# Mutating a nanobody against a bacterial RNA-binding S4 domain-containing protein

Target, a bacterial RNA-binding S4 domain-containing protein: MQEINIHTEYIKLDQLLKWANIADSGAFAKLIIQNGDVKVNGEVVLSRGKKIYKGDIIEVNGVGSFKVV

Starting nanobody, numbered sequentially rather than by an antibody scheme: QVQLQESGGGLVQAGGSLRLSCTTSGRTLRLALMSWFRQAPGEEREFVGAIFVTIGKTYYADSVKGRFTISRDNAKNTFYLQMNSLKTEDTAVYYCAARGLHGTQKPFKGYTYWGQGTQVTVSS

Computed backbone of the complex, before any changes:
Amino acid sequence: MQEINIHTEYIKLDQLLKWANIADSGAFAKLIIQNGDVKVNGEVVLSRGKKIYKGDIIEVNGVGSFKVV
Amino acid sequence: QVQLQESGGGLVQAGGSLRLSCTTSGRTLRLALMSWFRQAPGEEREFVGAIFVTIGKTYYADSVKGRFTISRDNAKNTFYLQMNSLKTEDTAVYYCAARGLHGTQKPFKGYTYWGQGTQVTVSS
């Protein structure tokens, strides 16, 4: 499983996708989140502002799974 | 290294259609995402649309939804942007961008390859 390193206590989901360069714009990050293409710890999340902490598992449809560390 | 080459830009009248191509070449890469962006003079670069390469799912900015379509020809390593019902507001330099996931980079960070751009001009 690929790992995404964050340097803060948490990061918002849309910012995480941009930080890891999974999404190359906020507009794209918003679109994939709101289309239900992102799961956090096995559950679909539709909120781009969802707080993501170290240890969380992110699944992005069509890309893969990532552990936040 | 991946290289991207856009083609198909030009002058077209409003209401018309144009198809842009983005051909990828170079080293074998696991591309996760292919995106189209555009930039008009004096404006910020704007997201147009994207395709998740593995599953073929497409996404479009609201300003182009229903008018633009992204597709892929795997045999030619080429992605297309079909632009229909063109408006003068669509005038811009259009860029393709590919996001690749190389190896097992740690910490993971994707990276983006950019084409050099192709001009689309929509006249009234």

All structures and binding outcomes here are computed predictions, not measurements.

## Candidate 1: Arg99→Leu

Arg99 sits in the binder's CDR3 loop and has no assignable contacts, because the starting design does not dock reliably. With leucine, the predicted grip on the target is tighter, and this candidate becomes the current lead.

Leu99 rests against target Ile22. A compact, nonpolar side chain probably suits that greasy neighbour better than a long, charged one.

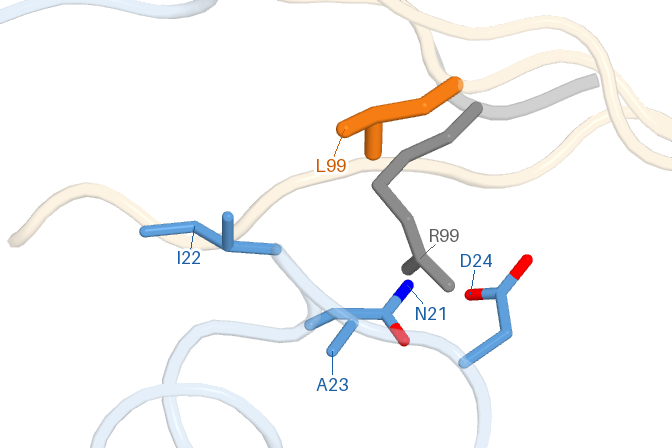
Arg99→Leu, with the old side chain gray, the new one orange, and target Asn21, Ile22, Ala23 and Asp24 blue. Each close-up shows one of several predicted models, with close polar atoms joined by dashes; the text goes by what most predictions agree on, which may be fewer bonds.

## Candidate 2: Lys57→Ile

In CDR2, Lys57 lies against target Asp37 and forms a salt bridge with it. Set against the current lead, the isoleucine variant is predicted to be a far weaker binder.

No dependable binding arrangement emerges. Isoleucine cannot pair with a carboxylate, so the missing charge is the likely cause.

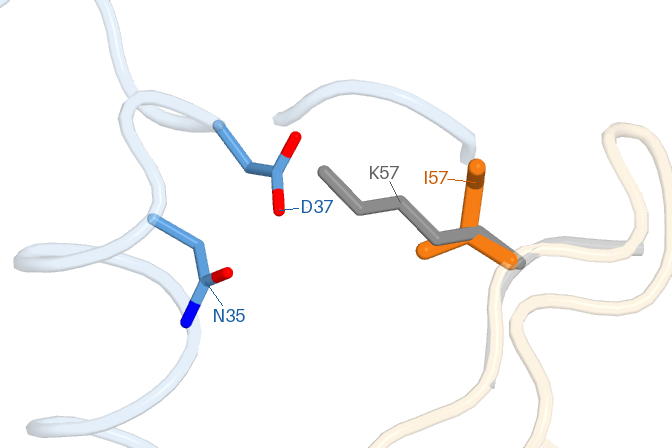
Lys57→Ile, overlaid on the earlier pose, with target Asn35 and Asp37.

## Candidate 3: Ile55→Arg

Ile55, also in CDR2, touches target Gly62. If the binder acquires arginine here, the complex is expected to be much less stable.

The variant cannot be placed with confidence. Glycine lets neighbours approach its backbone closely, and such a spot may accommodate a long, charged group poorly.

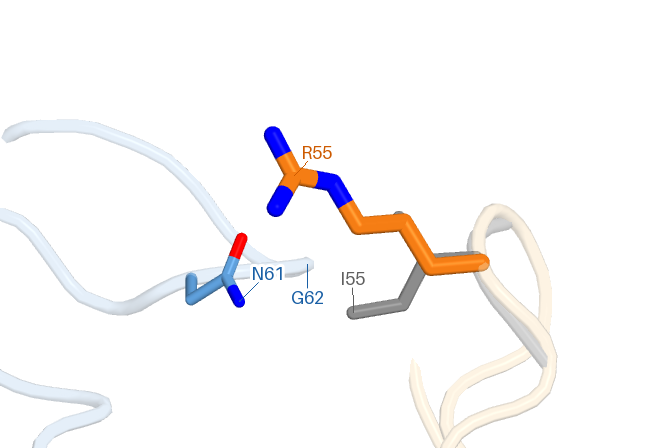
Ile55→Arg, overlaid on the earlier pose, with target Asn61 and Gly62.

## Candidate 4: Gly110→Thr

The backbone of CDR3's Gly110 hydrogen-bonds to target Asn21 and to the backbone of target Ala20. The threonine variant's modelled grip is looser than before.

Its position on the target becomes uncertain. Adding a side chain may crowd this close approach or restrict the backbone angles it needs.

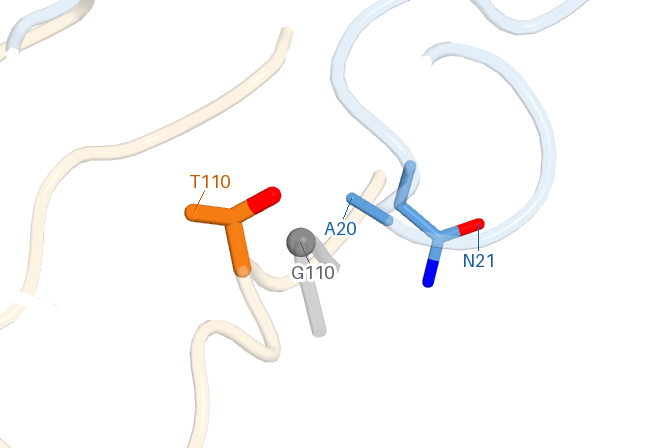
Gly110→Thr beside target Ala20 and Asn21.

## Candidate 5: Leu99→Tyr

Binder Leu99 contacts target Ile22. Compared with the current lead, the tyrosine variant is a much weaker predicted binder.

As with the original arginine, docking is unreliable. Both residues are larger and more polar than leucine, which suggests a snug hydrophobic site.

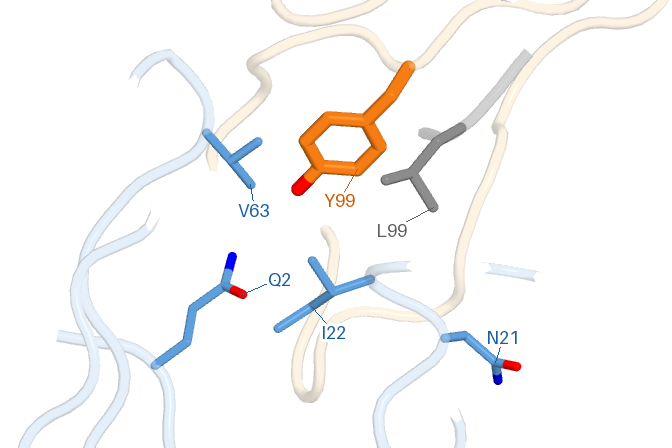
Leu99→Tyr with target Gln2, Asn21, Ile22 and Val63.

## Candidate 6: Phe108→Thr

Phe108 in CDR3 nestles among target Gln2, Ala20, Ile22 and Phe66, while its backbone hydrogen-bonds to that of target Glu3. With threonine in its place, the complex is predicted to be less stable.

No convincing pose remains. A small, polar side chain probably cannot cover the surface that the ring spans.

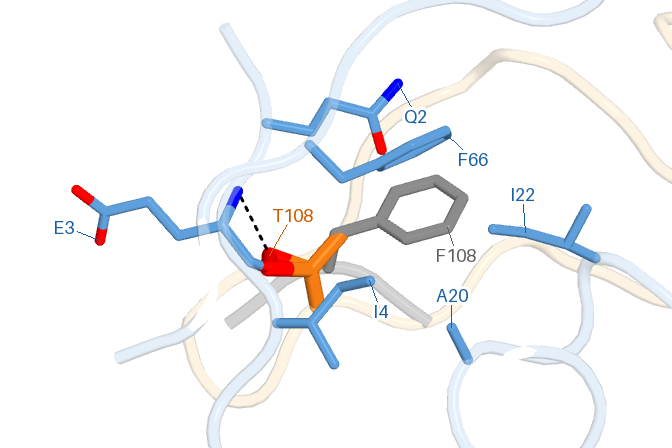
Phe108→Thr with target Gln2, Glu3, Ile4, Ala20, Ile22 and Phe66.

## Candidate 7: Phe52→Met

CDR2's Phe52 leans on Phe28 and Ile32 in a target helix. The methionine variant's predicted grip is far tighter, and Met52 joins Leu99 in the current lead.

Met52 keeps the contact with target Phe28 but trades Ile32 for Val63, on a target strand. Methionine is hydrophobic yet flexible, so it may bridge helix and strand where a rigid ring cannot.

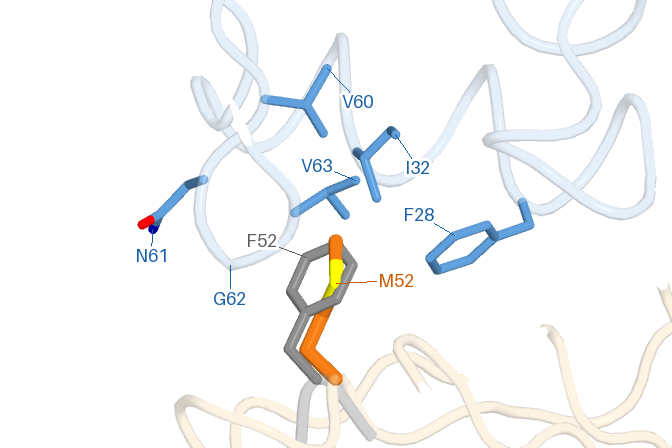
Phe52→Met among target residues including Phe28, Ile32, Gly62 and Val63.

## Candidate 8: Phe108→Leu

Binder Phe108 now touches target Gln2, Ile22 and Phe66 and retains its backbone bond with Glu3. Set against the current lead, the leucine variant is computed to bind far more weakly.

Leu108 makes only a backbone hydrogen bond to target Gln2. Binder Pro107 leaves target Asn5, binder Gly110 loses its bond to target Ala20, and binder Met52 slips from target Val63 to Ile32. Since threonine and leucine both fall short, the ring's size and shape probably help seat CDR3.

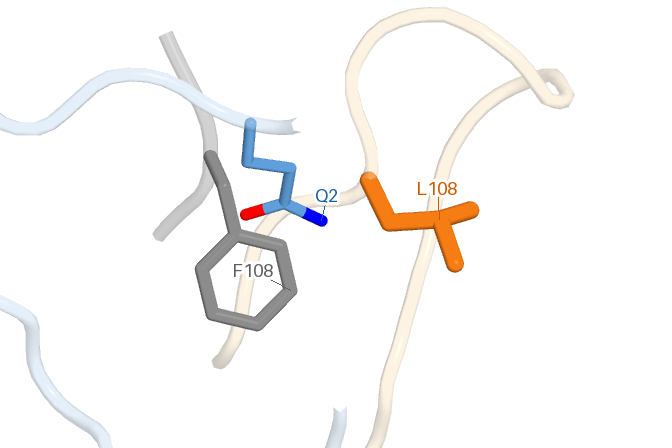
Phe108→Leu near target Gln2, with the old binder overlaid on the new pose.

## Candidate 9: Lys106→Glu

Lys106 in CDR3 has no lasting contact with the target. After the charge reversal, the predicted grip is about as tight as before, and the current lead keeps lysine.

Glu106 finds no steady partner either, which probably explains why charge matters so little here.

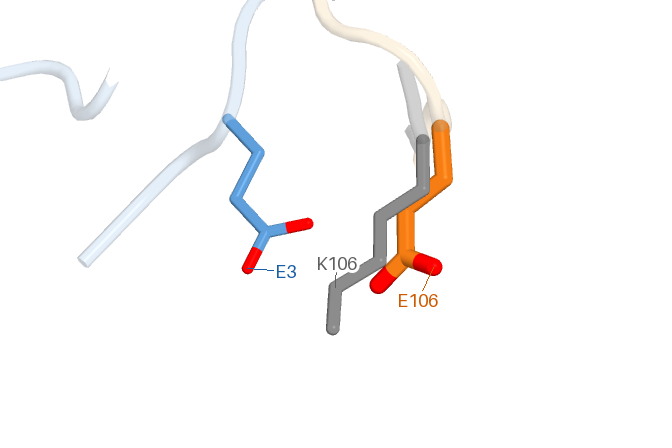
Lys106→Glu with target Glu3.

## Candidate 10: Lys57→Gly

Binder Lys57 still forms its salt bridge with target Asp37. Assuming glycine replaces it, the modelled complex is much less stable.

Gly57 makes no persistent contact, and binder Met52 moves from target Val63 to Ile32. Neither isoleucine's bulk nor glycine's flexibility substitutes for lysine, pointing again to the charge pair.

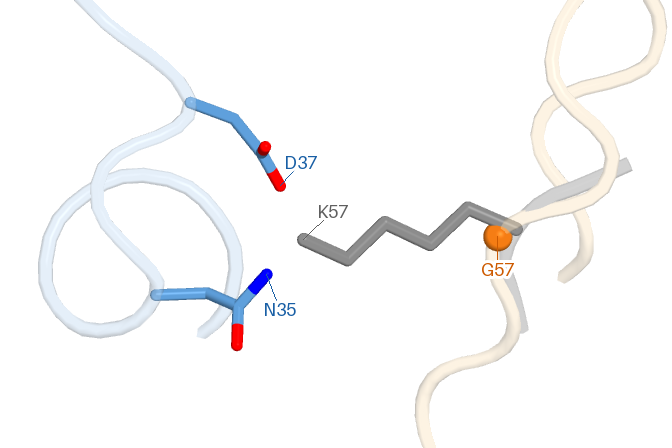
Lys57→Gly with target Asn35 and Asp37.

## Candidate 11: Ala50→Val

Ala50 in CDR2 sits against target Phe28. The valine variant's computed grip is looser than before.

Val50 still touches that ring, but binder Met52 and Tyr59 no longer do. Met52 also loses target Val63, which binder Ala32 picks up. The extra bulk seems to push Phe28 away from its other partners.

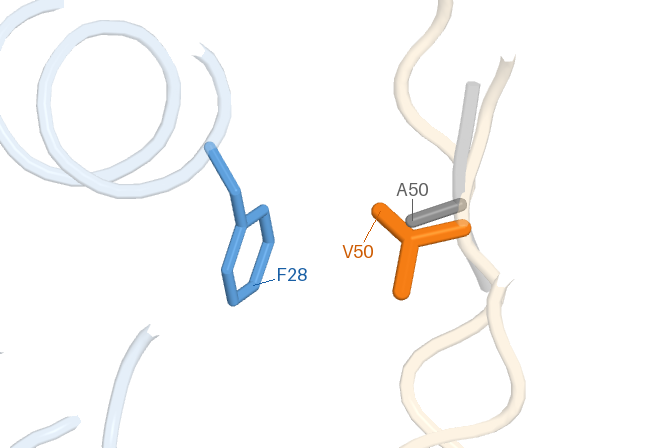
Ala50→Val beside target Phe28.

## Candidate 12: Tyr111→Trp

CDR3's Tyr111 only grazes target Asn21. Relative to the current lead, the tryptophan variant is a weaker predicted binder.

Trp111 makes the same marginal contact, while binder Met52 loses target Val63. The local contacts do not explain the decline, which may be indirect.

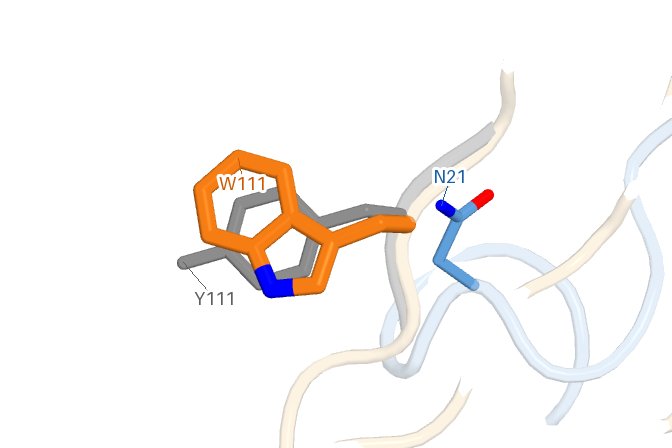
Tyr111→Trp beside target Asn21.

## Candidate 13: Gly110→Lys

Binder Gly110 uses its backbone to hydrogen-bond with target Ala20 and Asn21. If it becomes lysine, the complex is expected to be less stable.

Lys110 bonds to the backbone of target Ala20 and lies against Asn21. However, binder Phe108 loses its backbone bond with target Glu3, binder Pro107 leaves target Asn5, and binder Met52 swaps target Val63 for Ile32. Taken with the threonine result, this suggests that a side chain here disturbs the loop's fit.

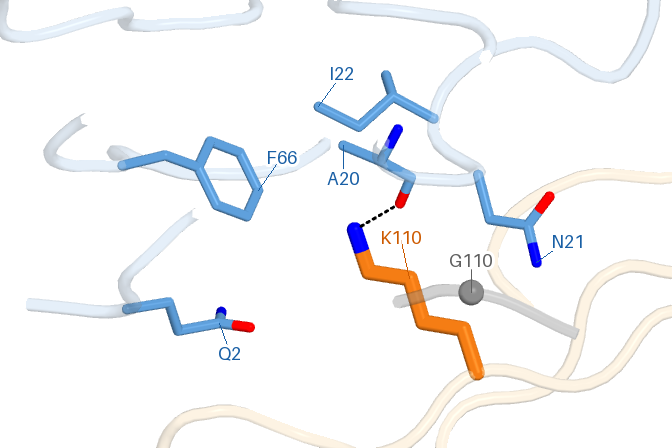
Gly110→Lys with target Gln2, Ala20, Asn21, Ile22 and Phe66.

## Candidate 14: Ser35→Ala

Ser35 in CDR1 hydrogen-bonds to target Asp24. The alanine variant's predicted grip is far looser.

Ala35 has no steady partner, and binder Phe37 also loses target Asp24. Binder Met52 exchanges target Phe28 for Ile32. Removing the hydroxyl probably leaves a partly buried carboxylate short of a hydrogen bond, which can be costly.

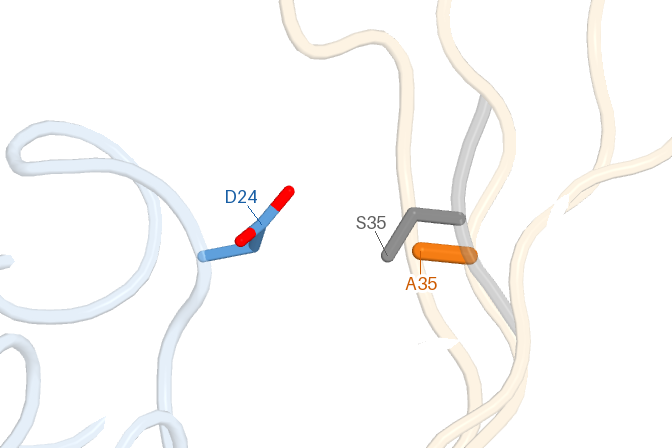
Ser35→Ala beside target Asp24.

## Candidate 15: Ala32→Phe

CDR1's Ala32 just brushes target Val63. Set against the current lead, the phenylalanine variant is a stronger predicted binder, so Phe32 is carried forward with Met52 and Leu99.

The ring contacts target Ile22 and Val63. Binder Met52 and Thr54 now press against target Gly62, and binder Leu99 reaches target Ala23. Phenylalanine apparently fills a hydrophobic gap and helps its neighbours settle.

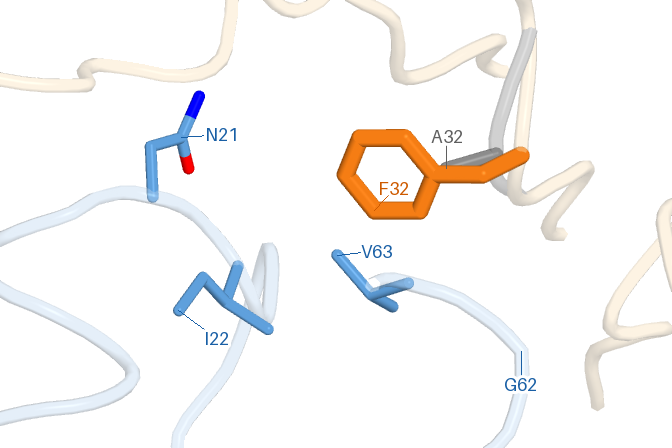
Ala32→Phe with target Asn21, Ile22, Gly62 and Val63.

## Candidate 16: Tyr111→Ala

Binder Tyr111 still only skims target Asn21. With alanine there, the modelled complex is about as stable as before, and the current lead keeps tyrosine.

Ala111 makes a similarly faint contact. The tyrosine ring seems to contribute little, so the position tolerates shrinking better than growing to tryptophan.

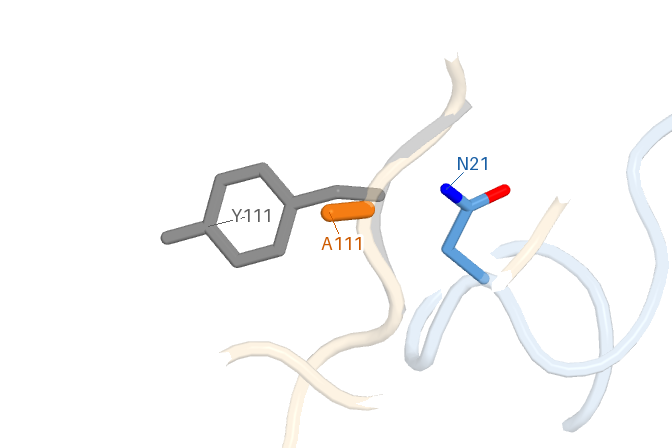
Tyr111→Ala beside target Asn21.

## Candidate 17: Ala50→Phe

Binder Ala50 remains in contact with target Phe28. The phenylalanine variant's predicted grip is much looser than before.

The binder no longer docks reliably. Valine is already unfavourable here, so a full ring probably overfills the space.

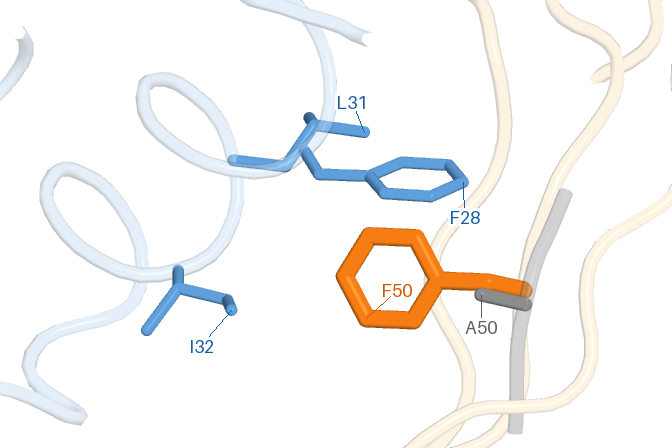
Ala50→Phe with target Phe28, Leu31 and Ile32.

## Candidate 18: Tyr59→Lys

CDR2's Tyr59 lies along target Phe28, Leu31, Ile32 and Asn35 and hydrogen-bonds to target Asp37. Compared with the current lead, the lysine variant is predicted to bind far more weakly.

No trustworthy pose results. Lysine could in principle pair with the aspartate, but it probably cannot replace the ring's broad contact with the helix.

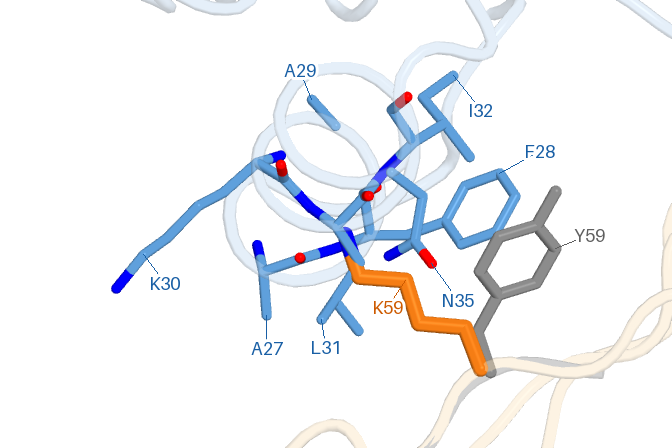
Tyr59→Lys, overlaid on the earlier pose, with target residues including Phe28, Leu31, Ile32 and Asn35.

## The resulting design

The best design overall carries Ala32→Phe + Phe52→Met + Arg99→Leu. It has a confidently modelled interface and is predicted to bind far better than the starting nanobody.

Its sequence: QVQLQESGGGLVQAGGSLRLSCTTSGRTLRLFLMSWFRQAPGEEREFVGAIMVTIGKTYYADSVKGRFTISRDNAKNTFYLQMNSLKTEDTAVYYCAALGLHGTQKPFKGYTYWGQGTQVTVSS

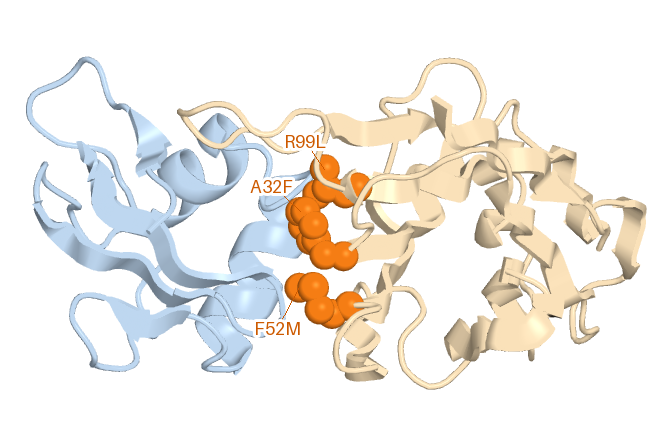
The final complex, with the target pale blue, the binder pale orange, and the side chains from Ala32→Phe + Phe52→Met + Arg99→Leu as orange spheres.

## What this target wants from a binder

The predictions favour well-fitted hydrophobic side chains over target Ile22, Phe28, Val63 and Phe66. On the binder, that means phenylalanine at 32 and 108, flexible methionine at 52 and leucine at 99. Binder Tyr59 covers the helix bearing target Phe28, and binder Ile55 meets the target loop at Asn61 and Gly62. The binder's framework residues Phe37 and Phe47 also touch the target, though their importance is untested.

The predictions also favour a polar partner for each of the target's interface aspartates: binder Ser35 for Asp24, and binder Lys57 and Tyr59 for Asp37. CDR3 adds backbone hydrogen bonds to target Glu3, Ala20 and Asn21, best preserved with Phe108 and Gly110 in the binder.

Binder changes to avoid, on this evidence, are enlarging Ala50, giving Gly110 a side chain, removing the ring at 59 or 108, and losing the hydroxyl at 35 or the positive charge at 57. Arginine at 55, large polar residues at 99 and tryptophan at 111 are also disfavoured. Glutamate at 106 and alanine at 111, where contact is faint or absent, leave predicted binding about the same.